Q: Which surface of the target does this nanobody cover?

A: It covers a helix and the neighbouring strands of a DUF3037 domain-containing protein from Actinomycetota. CDR2 lies along the helix, while CDR3 reaches over the strands. The structures and binding effects discussed here are all predictions, and none is a measurement.

Q: The target sequence is: MRDVYEYAVIRVVPRVERGELINAGVVLYCQPRDYLCARVELDETRLHALDAHADVDGVRHALGAYELSCTTDAGPLGGEPLGSRFRWLTAPRSTIVQTGPVHAGLTADPGAELERLVARLVRSL

The starting nanobody is: DVQLVESGGGLVQPGGSLRLSCAASGFTFSNYNMGWFRQAPGKEREFIGGIFVGTGYPYYAVSVKGRFTISRDNSKNTLYLQMNSLRPEDTAVYYCAAIDQSTQVRPGRFQYWGQGTLVTVSS

A model of the two together, with the target as the first chain:
Amino acid sequence: MRDVYEYAVIRVVPRVERGELINAGVVLYCQPRDYLCARVELDETRLHALDAHADVDGVRHALGAYELSCTTDAGPLGGEPLGSRFRWLTAPRSTIVQTGPVHAGLTADPGAELERLVARLVRSL
Amino acid sequence: DVQLVESGGGLVQPGGSLRLSCAASGFTFSNYNMGWFRQAPGKEREFIGGIFVGTGYPYYAVSVKGRFTISRDNSKNTLYLQMNSLRPEDTAVYYCAAIDQSTQVRPGRFQYWGQGTLVTVSS
């Protein structure tokens, strides 16, 4: 049985005014499965290629907030329904760590789909 | 096979400190988010905090926030719990546990468990 899911890429824009970015994770929401999860994989070499002076620890902290917001009992969005958390996490922003557009798909296994998206969209070939 | 082995438990006075370790083997440690749980006598098991593998970002239950610190060392496949300002109510068996990084983190979804280490806080 396949269910509708939504996802967005989590991106790092080290110099927001320049608009150059790298993909550093994926957040995925599947309402029928009561699933919200973010996976983060930061490539520091690619980050420094865009900005040699990037605050890597600050970036990791901001990425961690996405991971934490997906848990059921912790983070700034603790207590909010998963759909509301996803909407807040994926709202358009002009911050160093932000998401791209929301996309939709069908999956029988949102965990496996998240792994597939991270492998395809975040990791270098 | 997957193994998680806690160590460092013991008897400590109120206000004291203790550091627990959890040695992991039999899986790729860098693919798992890790957590600490505790179970006091006669009570249900309580999730006390975890740490994300992707960022190394720790997070804590309200009951221990500010007193406990979770860290991980991927080169040693080891999870740590530094406990400070210990109180008698912290007396419990402490367990480490692992959850796959693509599984939504919930207390009931942890897949692998250690056998536990006893911490007793008394005067």

Numbering runs sequentially along each chain, with no antibody scheme. Which direction does binding move with Q101Y in the nanobody?

A: Q101, in CDR3, rests against the target's R39. With tyrosine, predicted binding moves sharply downward. The mutant has no reliable pose, so it is only an inference that the ring fits poorly where a slender amide fits.

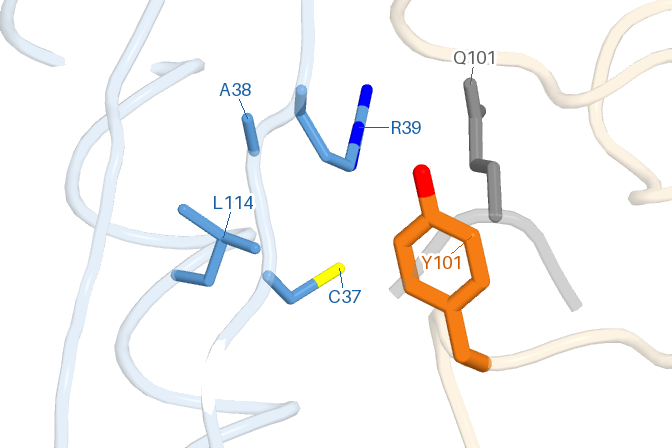
Q101Y overlaid on the earlier pose, with the old side chain gray, the new one orange and target residues C37, A38, R39 and L114 blue. These views use one predicted model apiece and draw its polar contacts as dashes; the text counts only contacts that most of the models share.

Q: How does S102M fare against the starting design?

A: The binder's S102 makes a backbone hydrogen bond to target Y35, hydrogen-bonds to R39 and touches G111. Methionine is predicted to fare far worse. Its contacts are uncertain, but it plausibly cannot replace the hydroxyl in these polar surroundings.

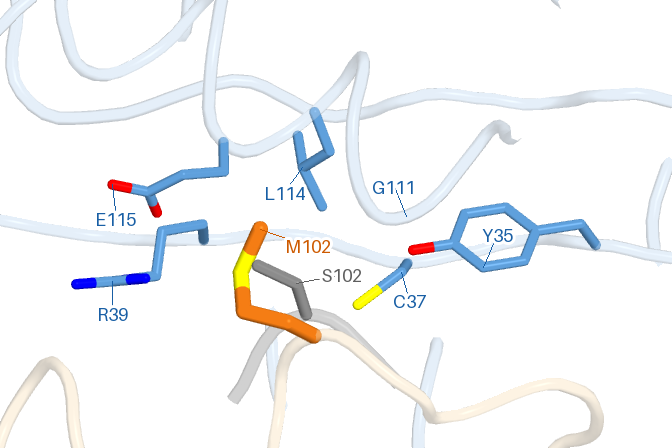
S102M beside target Y35, R39, G111 and E115.

Q: If T55A were made, would binding suffer?

A: T55, in CDR2, sits against target V40, L63, G64 and E67, and hydrogen-bonds to E67. Yes, predicted binding suffers badly. The pose shifts: A55 makes backbone hydrogen bonds to target R60 and E67, and binder G54 and F47 gain contacts, but binder Y57 leaves target G64 and L68. Losing the hydroxyl may remove an anchor that positions the loop.

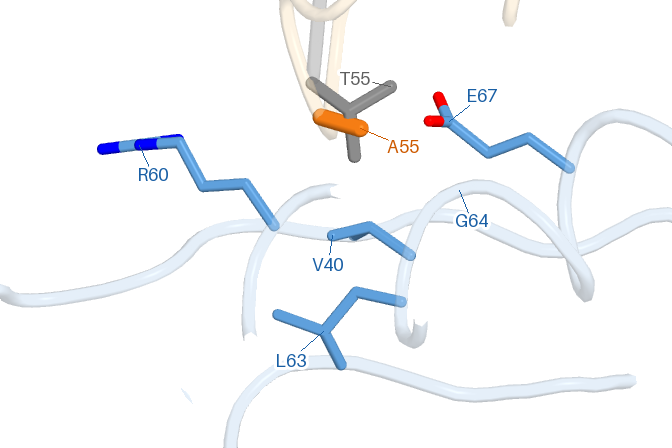
T55A with target V40, R60, L63, G64 and E67.

Q: Which way does binding go with Y57F/S102L?

A: Y57, in CDR2, lies on target H61, G64 and L68, while S102 bonds to Y35 and R39. Predicted binding goes steeply downward, and no dependable pose emerges. Both substitutions remove a hydroxyl, and their effects cannot be separated, although leucine may share methionine's difficulty.

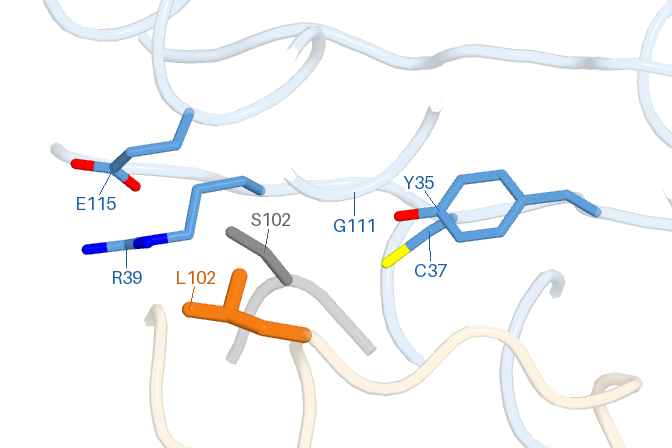
The S102L substitution with target Y35, C37, R39, G111 and E115.

Q: How does S102I compare on its own?

A: It replaces the same serine that bonds to target Y35 and R39, and it fares far worse in the prediction. The mutant cannot be placed with confidence. A bulky hydrocarbon seems a poor match for a site flanked by the target's charged R39 and E115.

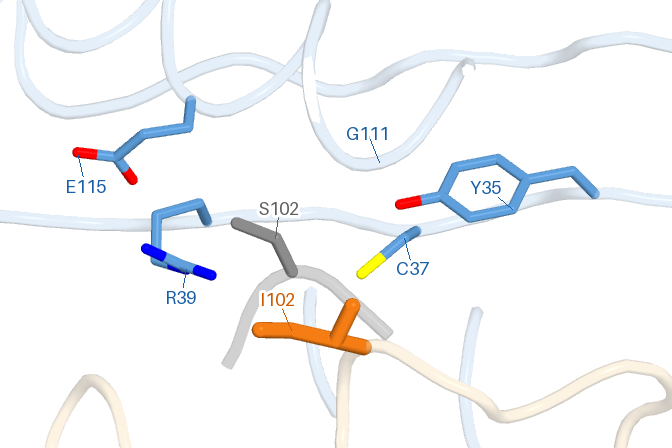
S102I among target Y35, C37, R39, G111 and E115.

Q: Would Y57D cost any binding?

A: The tyrosine covers H61, G64 and L68 on the target helix. Yes, the expected loss is large, with no trustworthy pose. Aspartate is probably too short to cover that patch, and burying its charge there would be costly.

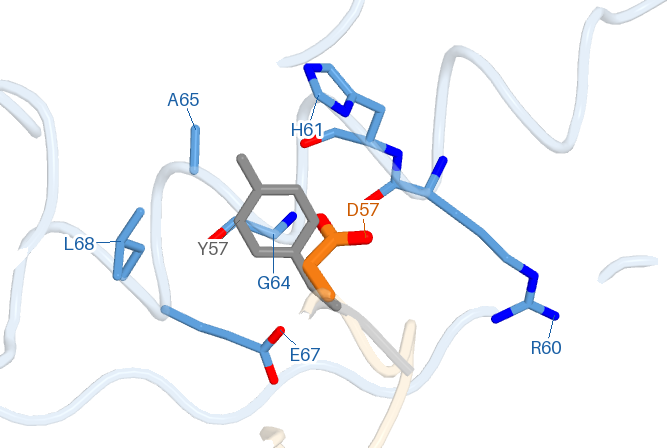
Y57D overlaid on the earlier pose, near target H61, G64, E67 and L68.

Q: Where does V53A move binding?

A: V53 is in CDR2 but has no lasting contact with the target. Predicted binding moves upward, and this mutant replaces the start as the working design. A53 makes no lasting contact either, though binder Y59 now touches target A74. The contacts do not clearly explain the gain; a smaller side chain may let the loop settle differently.

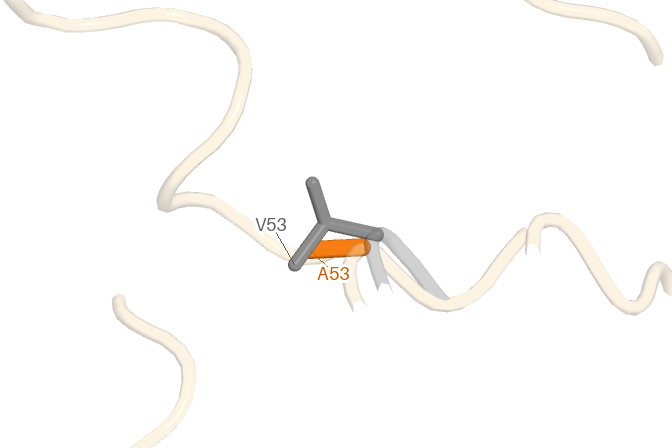
V53A, with no target residue close enough to draw.

Q: How does F52Y/V105T fare against that working design?

A: F52, in CDR2, presses on target E67, L68 and T71, and V105, in CDR3, also meets T71. The pair is predicted to fare far worse, leaving the pose unresolved. Each substitution puts a hydroxyl on a nonpolar side chain, which may be costly to bury, but either could be responsible.

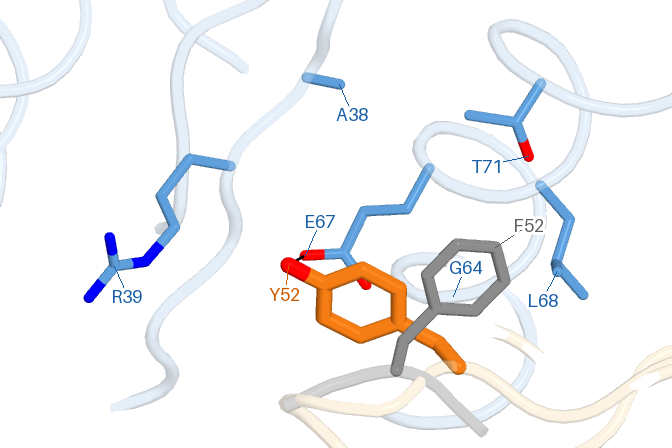
The F52Y substitution with target R39, G64, E67, L68 and T71.

Q: If F52R/Y57W were made, would binding suffer?

A: Both original rings lie along the target helix, F52 on E67, L68 and T71, and Y57 around H61 and G64. Yes, modelled binding suffers greatly, and no credible pose remains. Arginine may lose the ring's packing, or tryptophan may be too large; this mutant cannot distinguish the two.

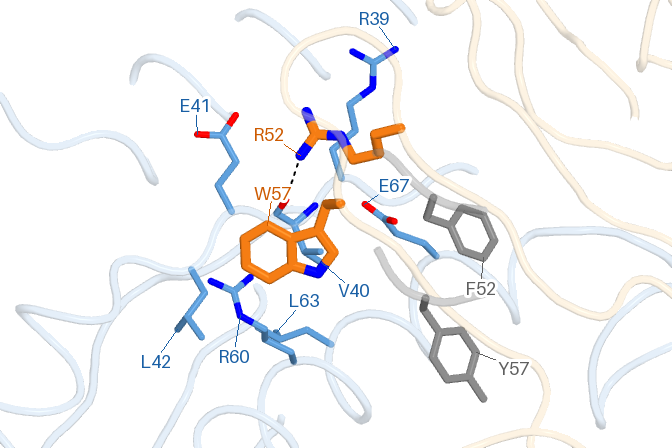
F52R/Y57W with target R39, V40, R60, L63 and E67.

Q: Which direction does binding take with Q101P?

A: In the working design, Q101 both touches target R39 and hydrogen-bonds to it. Predicted binding falls a long way, with no reliable placement. Proline restricts the backbone and, like tyrosine, removes the amide, which suggests that glutamine's fit against R39 matters.

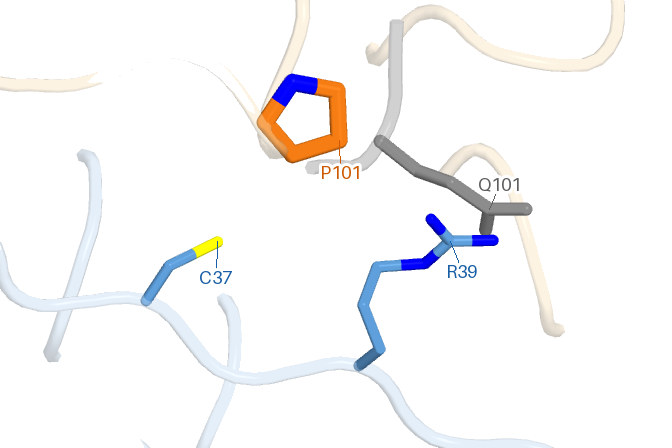
Q101P beside target C37 and R39.

Q: How does T55N/V105T compare with the working design?

A: T55 hydrogen-bonds to target E67 beside V40, L63 and G64, while V105 touches T71. The mutant is computed to fare far worse, and its contacts are uncertain. Asparagine may not reproduce the hydroxyl's geometry, but V105T appears in both this and an earlier unfavorable pair, so it could also contribute.

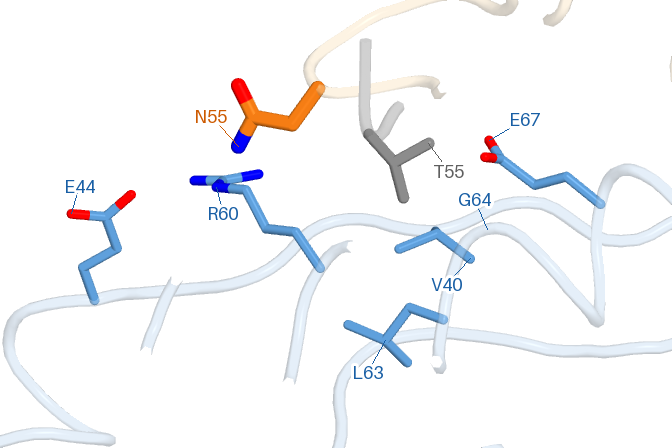
The T55N substitution overlaid on the earlier pose, near target V40, R60, L63, G64 and E67.

Q: Would T103V hurt binding?

A: T103, in CDR3, only grazes target C37. No, predicted binding holds about steady. Valine grazes C37 too and has a similar shape, so the hydroxyl seems to matter little here. The working design keeps threonine.

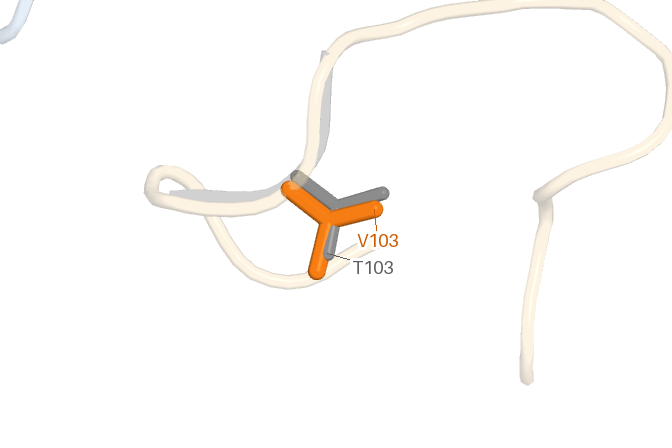
T103V, with no target residue near enough to be shown.

Q: Which way does T55R send binding?

A: The threonine nestles among target V40, L63 and G64 and bonds to E67. Predicted binding drops steeply, without a dependable pose. Arginine could in principle pair with a glutamate, but it is probably too long for a position so close to the helix.

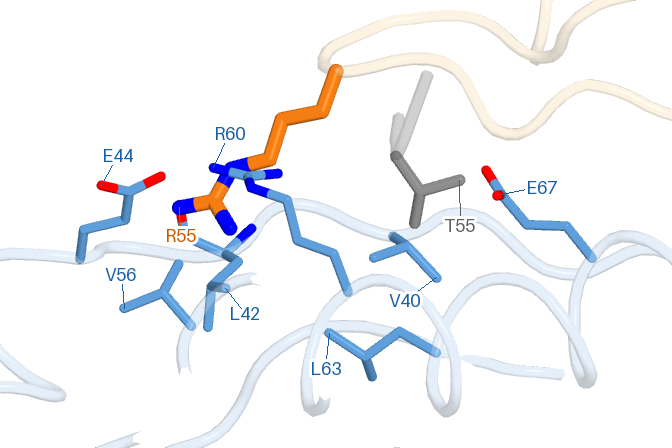
T55R overlaid on the earlier pose, near target V40, E44, R60, L63 and E67.

Q: How does T55S fare?

A: It replaces that same threonine, with its packing and its bond to target E67. Serine is predicted to fare better, and joins V53A in the working design. It keeps a hydrogen bond to E67 and adds one through the backbone, although the threonine's packing goes and binder S102 loses its bond to target R39. Given alanine, asparagine and arginine, the likely preference is for a small side chain bearing a hydroxyl.

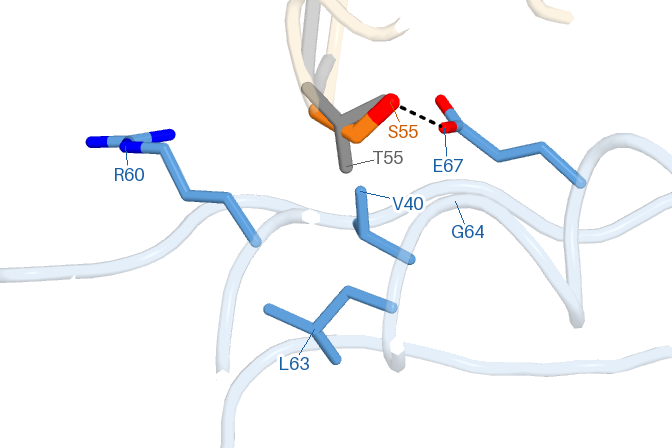
T55S with target V40, R60, L63, G64 and E67.

Q: If S102N/V105L were made, would binding suffer?

A: S102 now has its backbone bond to target Y35 and its contact with G111, and V105 rests on T71. No, predicted binding actually improves, and both substitutions are kept. N102 retains those contacts and hydrogen-bonds to target R39 and E115, L105 stays on T71, and binder Q104 comes to lie against target Y35. An amide can both accept and donate hydrogen bonds, which may suit this site where methionine, leucine and isoleucine do not. Neither substitution appears alone, so the gain belongs to the pair.

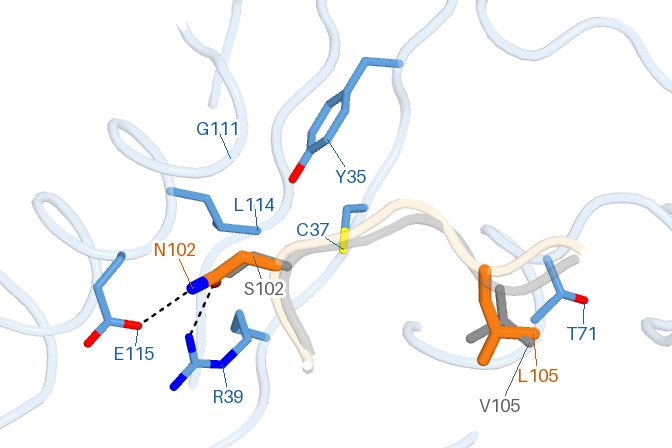
S102N/V105L with target Y35, R39, T71, G111 and E115.

Q: Which design comes out best overall?

A: The one carrying V53A/T55S/S102N/V105L, which is predicted to bind far better than the start and has a confidently modelled interface.

Its sequence is: DVQLVESGGGLVQPGGSLRLSCAASGFTFSNYNMGWFRQAPGKEREFIGGIFAGSGYPYYAVSVKGRFTISRDNSKNTLYLQMNSLRPEDTAVYYCAAIDQNTQLRPGRFQYWGQGTLVTVSS

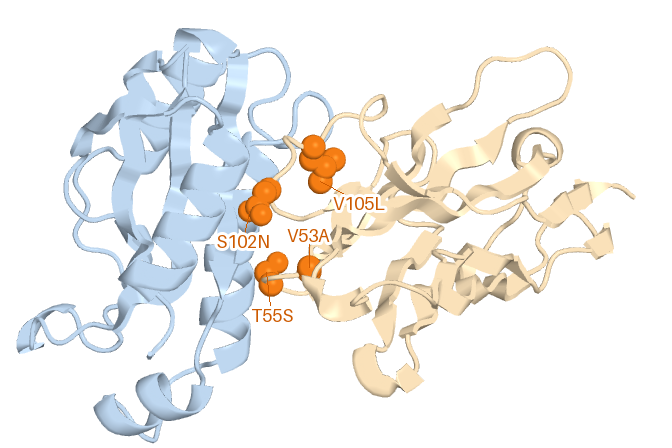
The whole final complex, with the target pale blue, the binder pale orange and the side chains that differ from the start as orange spheres.

Q: What does this target want from a binder?

A: Along the target helix, the predictions favor aromatic cover from CDR2: F52 on E67, L68 and T71, Y57 on H61 and G64, and Y59 on L68. They also favor a small hydroxyl side chain at binder position 55, bonding to target E67 alongside the backbone of binder G54, and alanine over valine at 53.

In CDR3, they favor mostly polar partners: Q101 against target R39, N102 bridging R39 and E115, Q104 against Y35, and R106 in a salt bridge with D34. The binder's L105, favored together with N102, supplies nonpolar contact with target T71, while position 103 tolerates threonine or valine.

The predictions argue against large hydrophobic residues at binder position 102, tyrosine or proline at 101, alanine or arginine at 55, and aspartate at 57. The case against the other replacements of F52 and Y57, and against threonine at 105, is less certain because it rests on paired substitutions alone.